Our target is a bacterial protein annotated as the molecular chaperone DnaK: MPEASILATCHQRLQDELVQTHNAIAQAEASCGVVELDQSSVGRVSRIDAMQQQALGKATQARLIQRLRKLTAAINRLEANTYGECCDCGADIEAPRLNADPATPFCAECAAERER

Our starting binder is an antibody Fv: VH: EVQLQQSGAELVKPGASVKLSCKASGYLTRHDHIHWVKQRPGRGLEWIGRIHAPSGETKYNLKFKSKATLTVDKPSSTAYMQLSSLTSEDSAVYYCAREYRRGGISDVYWGQGTTLTVSS VL: QAVVTQESALTTSPGETVTLTCRSSTGAVTTNNLANWVQEKPRHLFTGLIGGTSNRLPGVPARFSGSLIGNKAALTITGAQTEDEAIYFCALRFNGHSVFGGGTKLTVL

Predicted starting complex, target first:
């Protein structure tokens, strides 16, 4: 039985990471938007760097958006009083998995099947 | 098709214990949970607890935690509920229910019930 | 802890649409509560109808559907039939525990 203090700790960890994830998304967008100060002599090279930086920013943003969805879903489970069950099979998620990532939605066995 | 077959009616004396059985058709997988439910006239349905079939992990309604013990025999696909220290308050129909969980699916199939009568 | 509340009784007629509701004392019902609907007919015959809010179990007639309406889970019978006269229970999931409502007696006249 998860005690209220344990659930409150998980809730706080999830909220903290949610804030961090939002901030990281904003930073990724800013990196894509801050391309160059035009000093004229190397404008073509600066554009190549900007295109590479934009691609890295988009990849980072996509990963962060997926993390945000996972965090939000976990918080929803806490608020609905359904947290800690594997979202696929309904078994308890192993405590080491929840300690490592409180947003994890699957037990070890279901996670392994989904990666195949 | 019959998904669950429960053991027959029981007539027992106060203070005794009883073990009710619930045989599932086919194999029980990690997607299967066996629930137990109590029904008394005018009292509705009370959820007693559930057992995750392959692991044996249990969850109990606190009201029943010292009354009921859930187990499963995986080779026979049979779940059991033992009720201890029986009193007249334990006289009821007891159901097992097989829950199949996959993603958002939670399909529940009910057994036919076992009548327990505790009489002095 | 959580209390699940249903209408105690509803009356309908053959061919009519009727909706049964299932409310949680802890807040809005969501898909995470895995709302489950079961039909009880005489001699303790229990038949699962809907699981996971909206999933119709195999063999259940298409006139039965599950949904969320407002902050409640709902069972809708579209075109009720006389054999639908029964008691309908809902159950909601909370922290791995199931909590049953008190049941709705549906009369079809």
């Amino acid at each position: 039985m998860p005690e209220a203090s344990i659930l409150a700790t998980c809730h706080q960890r999830l909220q903290d990471e949610l804030v961090q994830t939002h901030n990281a998304i904003a930073q990724a967008e800013a990196s894509c938007g801050v391309v160059e100060l035009d000093q004229s002599s190397v404008g073509r090279v600066s554009r190549i760097d900007a295109m590479q930086q934009q691609a890295l920013g988009k990849a980072t943003q996509a990963r962060l958006i997926q993390r945000l969805r996972k965090l939000t879903a976990a918080i929803n489970r806490l608020e609905a009083n359904t947290y800690g069950e594997c979202c696929d099979c309904g078994a308890d998620i192993e405590a080491p998995r929840l300690n490592a990532d409180p947003a994890t939605p699957f037990c070890a066995e279901c996670a392994a099947e989904r990666e195949r | 098709e019959v998904q669950l077959q429960q053991s027959g009616a029981e007539l027992v004396k106060p203070g005794a214990s009883v073990k009710l059985s619930c045989k599932a058709s086919g194999y029980l997988t990690r997607h299967d949970h066996i629930h137990w439910v109590k029904q008394r006239p005018g009292r509705g349905l009370e959820w007693i607890g559930r057992i995750h079939a392959p692991s044996g992990e249990t969850k109990y309604n606190l009201k029943f935690k010292s009354k009921a013990t859930l187990t499963v025999d995986k080779p026979s696909s049979t779940a059991y509920m033992q009720l201890s220290s029986l009193t007249s308050e334990d006289s009821a129909v007891y159901y097992c229910a097989r829950e199949y969980r996959r993603g958002g699916i939670s399909d529940v199939y009910w057994g036919q019930g076992t009548t327990l009568t505790v009489s002095s | 802890q959580a209390v699940v509340t249903q209408e105690s009784a509803l009356t309908t007629s053959p061919g009519e649409t009727v909706t049964l509701t299932c409310r949680s004392s802890t807040g809005a019902v969501t898909t995470n509560n895995l709302a489950n609907w079961v039909q009880e007919k005489p001699r303790h015959l229990f038949t699962g109808l809907i699981g996971g809010t909206s999933n119709r179990l195999p063999g259940v007639p298409a006139r039965f559907s599950g949904s969320l309406i407002g902050n409640k889970a709902a069972l809708t019978i579209t075109g009720a039939q006389t054999e639908d006269e029964a008691i309908y229970f809902c159950a909601l999931r909370f922290n791995g525990h199931s909590v049953f409502g008190g049941g709705t007696k549906l009369t079809v006249l």

The site centres on a target loop from N81 to D92, rich in cysteines and acidic side chains. Around it lie helical residues such as N76, R77, A80, E109 and E113, and the target's N-terminus. Antibody residues carry H: for the heavy chain or L: for the light, numbered sequentially along each chain, while target residues have no prefix. Nothing here is measured: every structure and binding outcome is a prediction. We compare each mutant with the parent, the best design so far.

We begin with H:R101→H, H:R102→M and L:G96→K, a mutant the model finds far less likely to bind. In the parent, H:R101 in CDR-H3 forms a salt bridge with E85, while the backbones of H:R102 and L:G96 hydrogen-bond to D88 and E85. The mutant has no reliable pose, so we cannot trace the loss to one mutation.

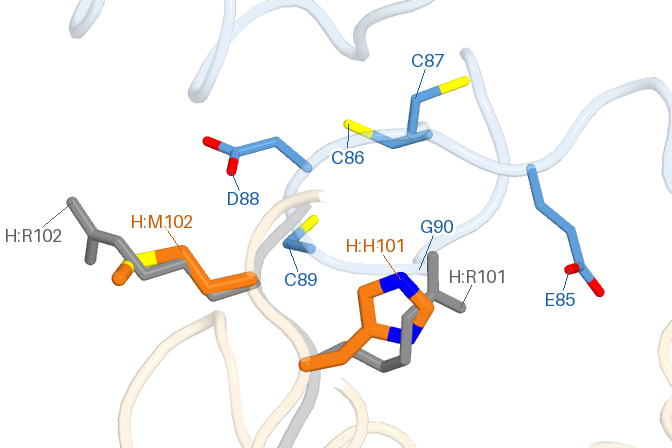
H:R101→H and H:R102→M beside target residues E85 to G90, with old side chains gray, new ones orange and the target blue. These views use one predicted model apiece and draw its polar contacts as dashes; some don't hold up in repeat predictions, and the text doesn't count them.

With H:R101→D and H:G103→R, predicted binding is also far less likely. Aspartate replaces the positive partner of E85 with a like charge, and arginine adds bulk where the glycine backbone bonds to D88. Either could hurt, but again the pose is too uncertain to tell.

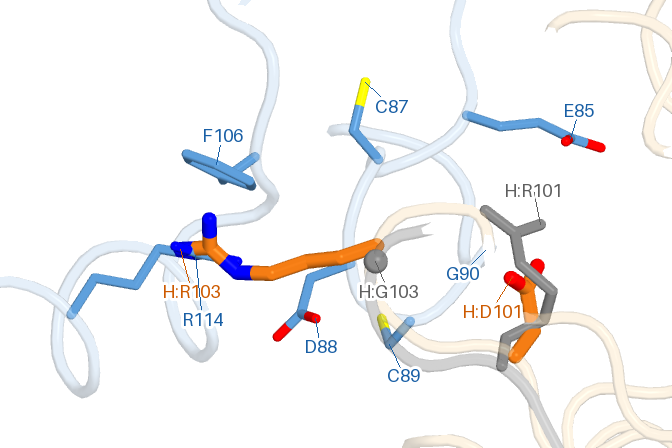
H:R101→D and H:G103→R, laid onto the parent's pose near E85, D88 and C89.

Take H:H33→N, L:R93→E and L:G96→S: by the model, less likely to bind. H:N33 keeps the hydrogen bond to the C89 backbone but no longer rests against G90. L:S96 adds a bond to E85, yet L:E93 puts a negative charge near that glutamate, and H:R50 loses its salt bridge to it. Repulsion is a plausible contributor.

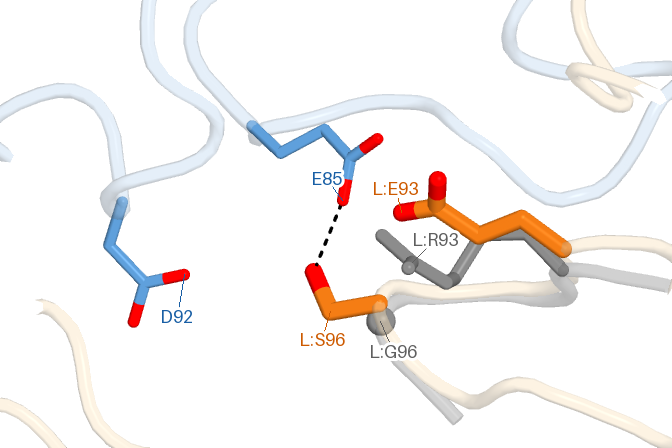
L:R93→E and L:G96→S near E85 and D92.

Combining H:H52→P, H:R102→V and H:G103→S lowers the modelled chance of binding. Proline gives up the histidine's packing on A91. Valine preserves the backbone bond to D88, while serine trades a backbone-to-backbone bond there for one from its hydroxyl. The trade apparently does not make up for the losses.

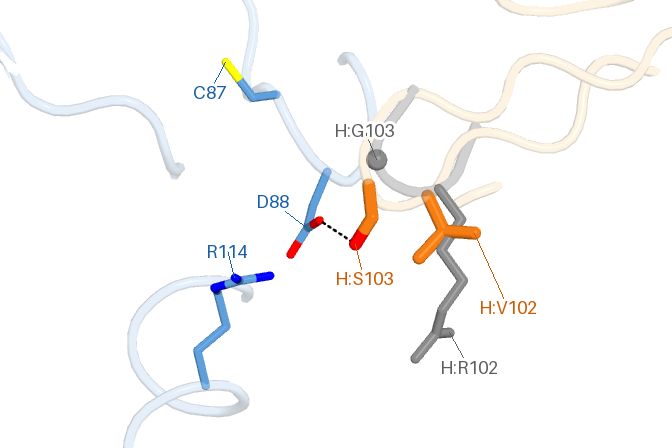
H:G103→S and H:R102→V near C87, D88 and R114.

The mutant with H:R102→Q and L:N95→D is less likely to bind, the model says. Both positions keep their backbone bonds, to D88 and N81 respectively, though the aspartate stops packing on N81. Both mutations also make the antibody more negative, which may suit this acidic site poorly.

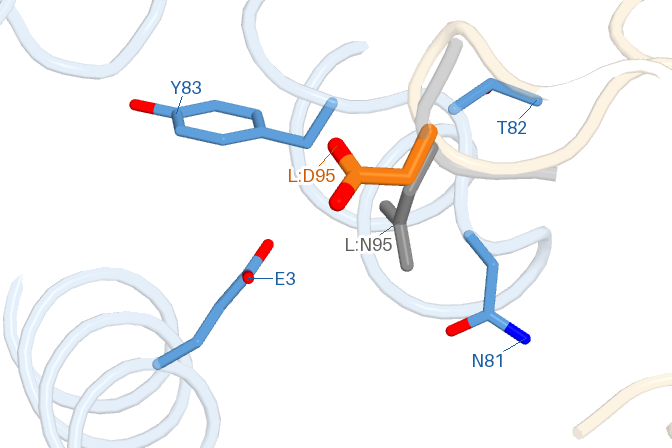
L:N95→D near E3, N81, T82 and Y83.

L:F94→Y with L:N95→G, both in CDR-L3, leaves the predicted likelihood of binding about unchanged. Tyrosine only grazes N81, and glycine loses the asparagine's packing while keeping its backbone bond. The original side-chain contacts with N81 therefore seem dispensable.

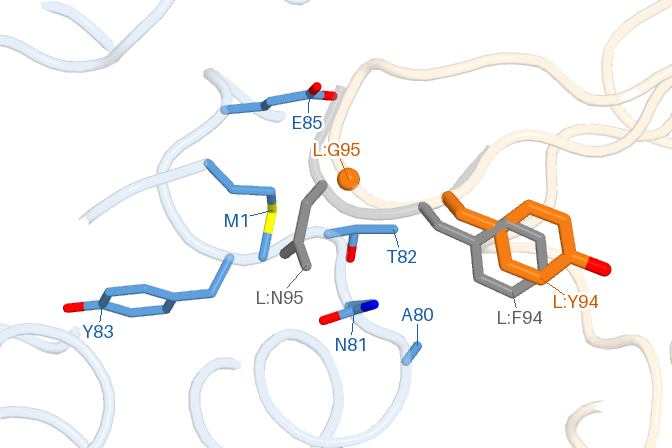
L:N95→G and L:F94→Y near A80, N81 and Y83.

For H:R30→S, H:H33→F and L:F94→M, the computed chance of binding falls steeply. Serine cannot reproduce the arginine's salt bridges to E109 and E113, and phenylalanine cannot hydrogen-bond to the C89 backbone. These CDR-H1 losses are reasonable suspects, but no dependable pose emerges to check them.

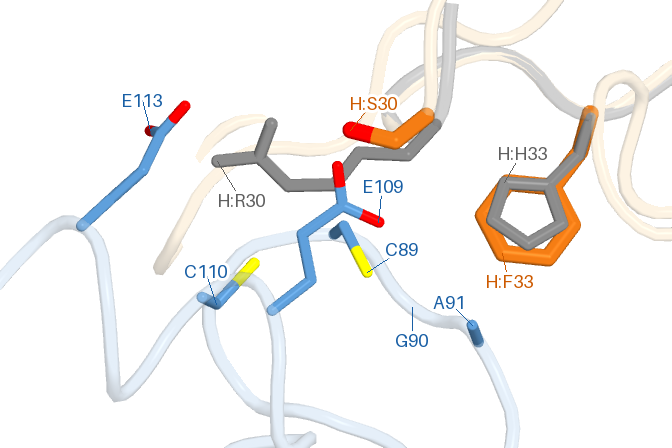
H:R30→S and H:H33→F, laid onto the parent's pose near C89, G90, E109 and E113.

H:K59→R together with H:R102→S makes binding less likely in the model. Locally things look richer: H:R59 keeps the D92 salt bridge and reaches E85 and M1, and H:S102 adds a bond to D88. Elsewhere, however, contacts with G90, T82 and A80 disappear, which may outweigh the gains.

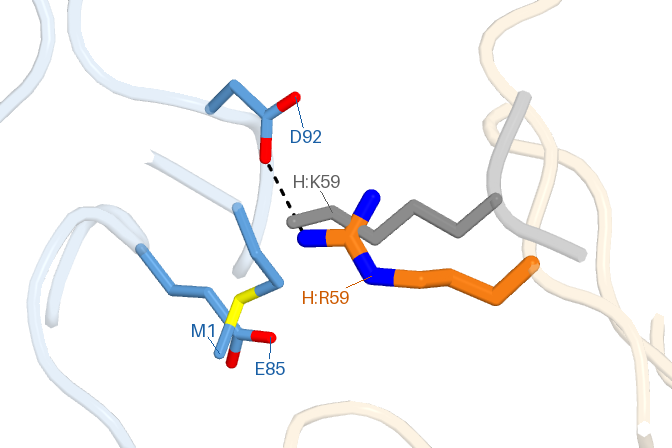
H:K59→R near M1, E85 and D92.

Next come H:E57→Q and L:N32→L, and the model rates this mutant more likely to bind. In CDR-H2, glutamine removes a negative charge beside D92 and hydrogen-bonds to its backbone. In CDR-L1, the asparagine lay against T82, whereas leucine settles on the helix at N76, R77 and A80. Relieved repulsion and broader packing could both help, despite lost bonds from H:R50 to G90 and L:N33 to A80. This becomes the parent.

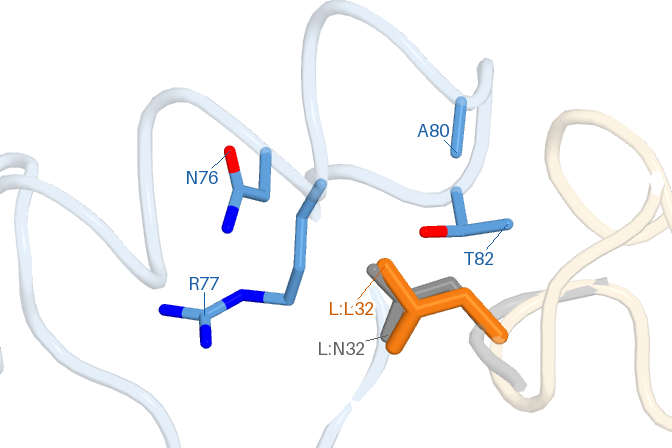
L:N32→L near N76, R77, A80 and T82.

Adding L:N33→H and L:H97→Q raises the predicted likelihood of binding. L:N33 has no stable contact in this parent, but histidine bonds to the A80 backbone and lays its ring against that residue. L:97 makes no lasting target contact in either form, so the histidine is the likelier cause. We carry both mutations forward.

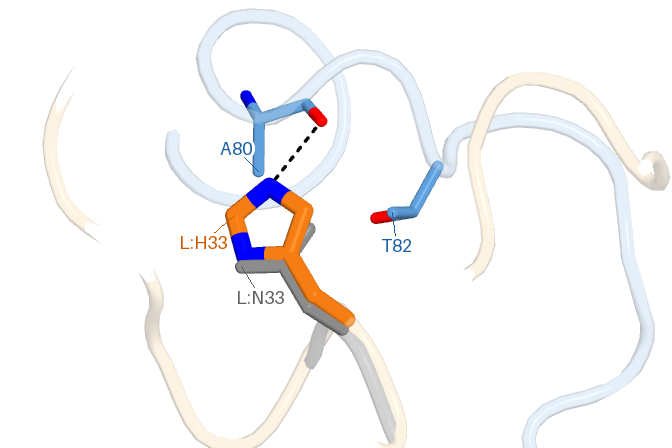
L:N33→H near A80 and T82.

With L:L32→H and L:F94→W, we get a mutant predicted less likely to bind. Histidine keeps the contact with A80 but lets go of N76 and R77. Tryptophan packs on N81, which phenylalanine hardly reached, yet that seems a poor exchange for leucine's fit along the helix.

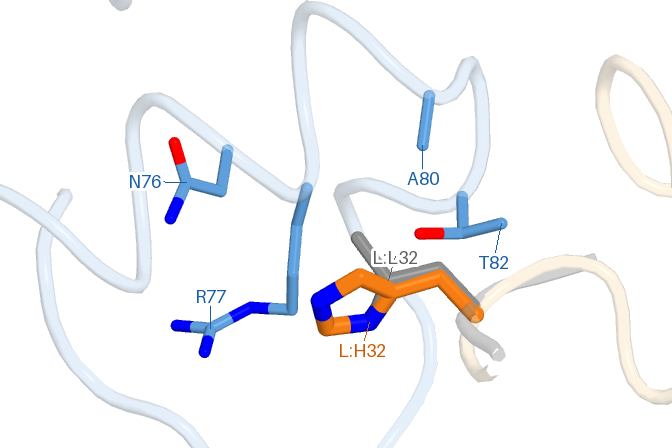
L:L32→H near N76, R77, A80 and T82.

Binding is likewise less likely, by the model, after H:R50→L and H:R101→T. Leucine abandons the salt bridges to E85 and D92, while threonine still packs on C89. H:K59 picks up E85 and H:G104 finds backbone partners, but bonds from H:H33, H:Q57 and H:R102 vanish. Removing these arginines appears to rearrange the grip on the loop.

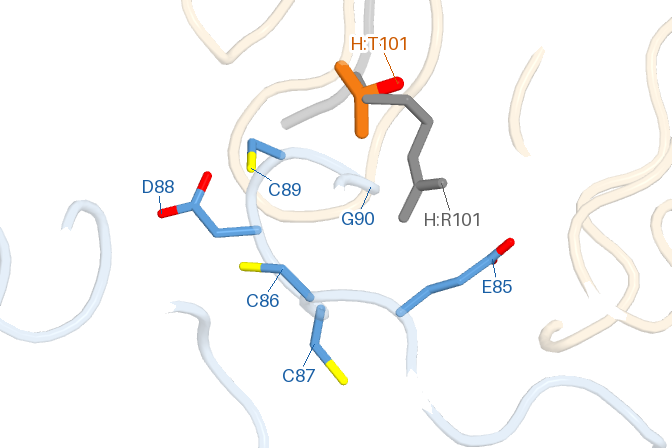
H:R101→T beside E85 to G90.

L:L32→A with L:F94→N is far less likely to bind, according to the model. Alanine is too short to cover the helix, and neighbouring L:H33 loses its bond to A80. A new hydrogen bond from L:N94 to N81 does not rescue the mutant. Again a loss accompanies replacing the leucine, though L:94 changes both times too.

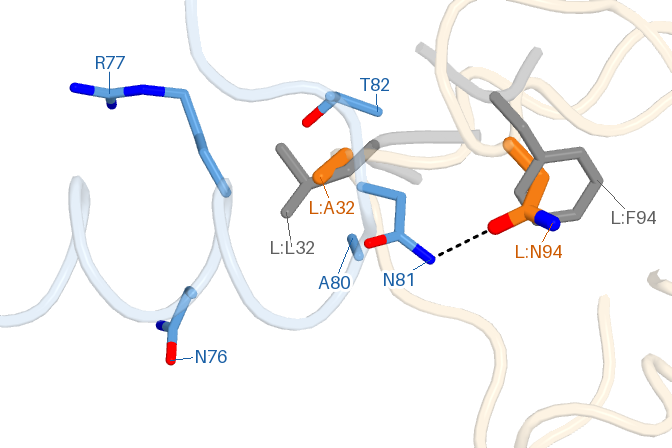
L:L32→A and L:F94→N near N76, R77, A80 and N81.

Now H:I105→R, L:F94→Y and L:N95→W: the model makes binding more likely. Tryptophan keeps the backbone bond to N81 and extends the asparagine's packing on M1 and N81 to P2, L7 and Y83, a largely nonpolar patch suited to a broad ring. H:105 has no lasting target contact before or after, and L:Y94, like the phenylalanine, only brushes A80 and N81. Tryptophan is the probable source of the gain, but all three mutations enter the parent.

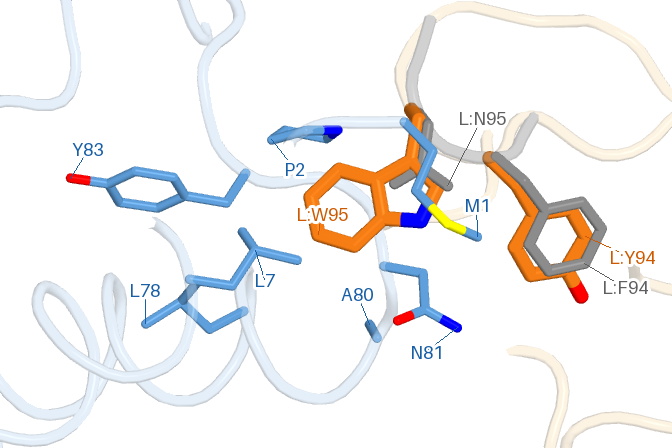
L:N95→W and L:F94→Y near M1, P2, L7, N81 and Y83.

H:G103→T and H:G104→Q leave binding about as likely as before, by the model. Threonine retains the backbone bonds to D88 and adds packing, so glycine is apparently not essential here. Glutamine loses a faint touch on C87, and H:R101 loses its bond to that residue's backbone. We keep the parent.

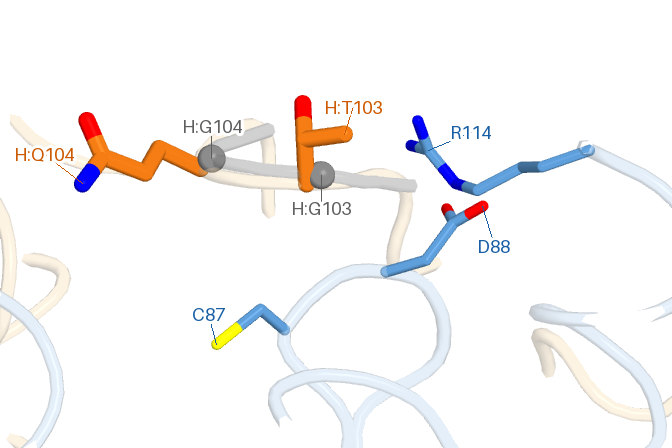
H:G103→T and H:G104→Q near C87, D88 and R114.

The best design therefore carries H:E57→Q, H:I105→R, L:N32→L, L:N33→H, L:F94→Y, L:N95→W and L:H97→Q. It has a confidently modelled interface and is predicted far more likely to bind than the start. Its sequence is: VH: EVQLQQSGAELVKPGASVKLSCKASGYLTRHDHIHWVKQRPGRGLEWIGRIHAPSGQTKYNLKFKSKATLTVDKPSSTAYMQLSSLTSEDSAVYYCAREYRRGGRSDVYWGQGTTLTVSS VL: QAVVTQESALTTSPGETVTLTCRSSTGAVTTLHLANWVQEKPRHLFTGLIGGTSNRLPGVPARFSGSLIGNKAALTITGAQTEDEAIYFCALRYWGQSVFGGGTKLTVL

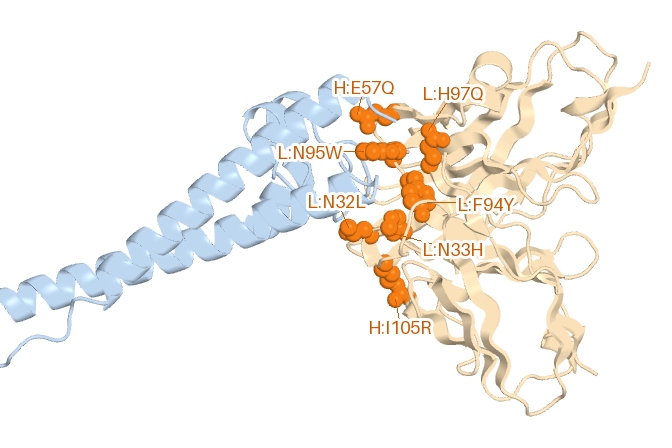
The final complex, with the target pale blue, the binder pale orange and the side chains that differ from the start as orange spheres.

So what does this target want? Remembering that mutations always came in groups, the predictions favor positive side chains facing its acids: H:R30 at E109 and E113, H:R50 at E85 and H:K59 at D92, with neutral glutamine at H:57. Along the cysteine loop, they favor histidines at H:31, H:33 and H:52, arginine at H:101, and backbone bonds from H:102 and H:103 to D88. Every mutant that replaces H:R101 or H:R102 fares worse, although H:102 bonds only through its backbone and its contacts do not explain that pattern.

On the light chain, the predictions favor leucine at L:32 against the helix, histidine at L:33 to bond with A80, and tryptophan at L:95 over the N-terminal patch. They argue against adding acids near this site, stripping away the heavy-chain arginines, shrinking L:32, or trading broad packing for a stray hydrogen bond.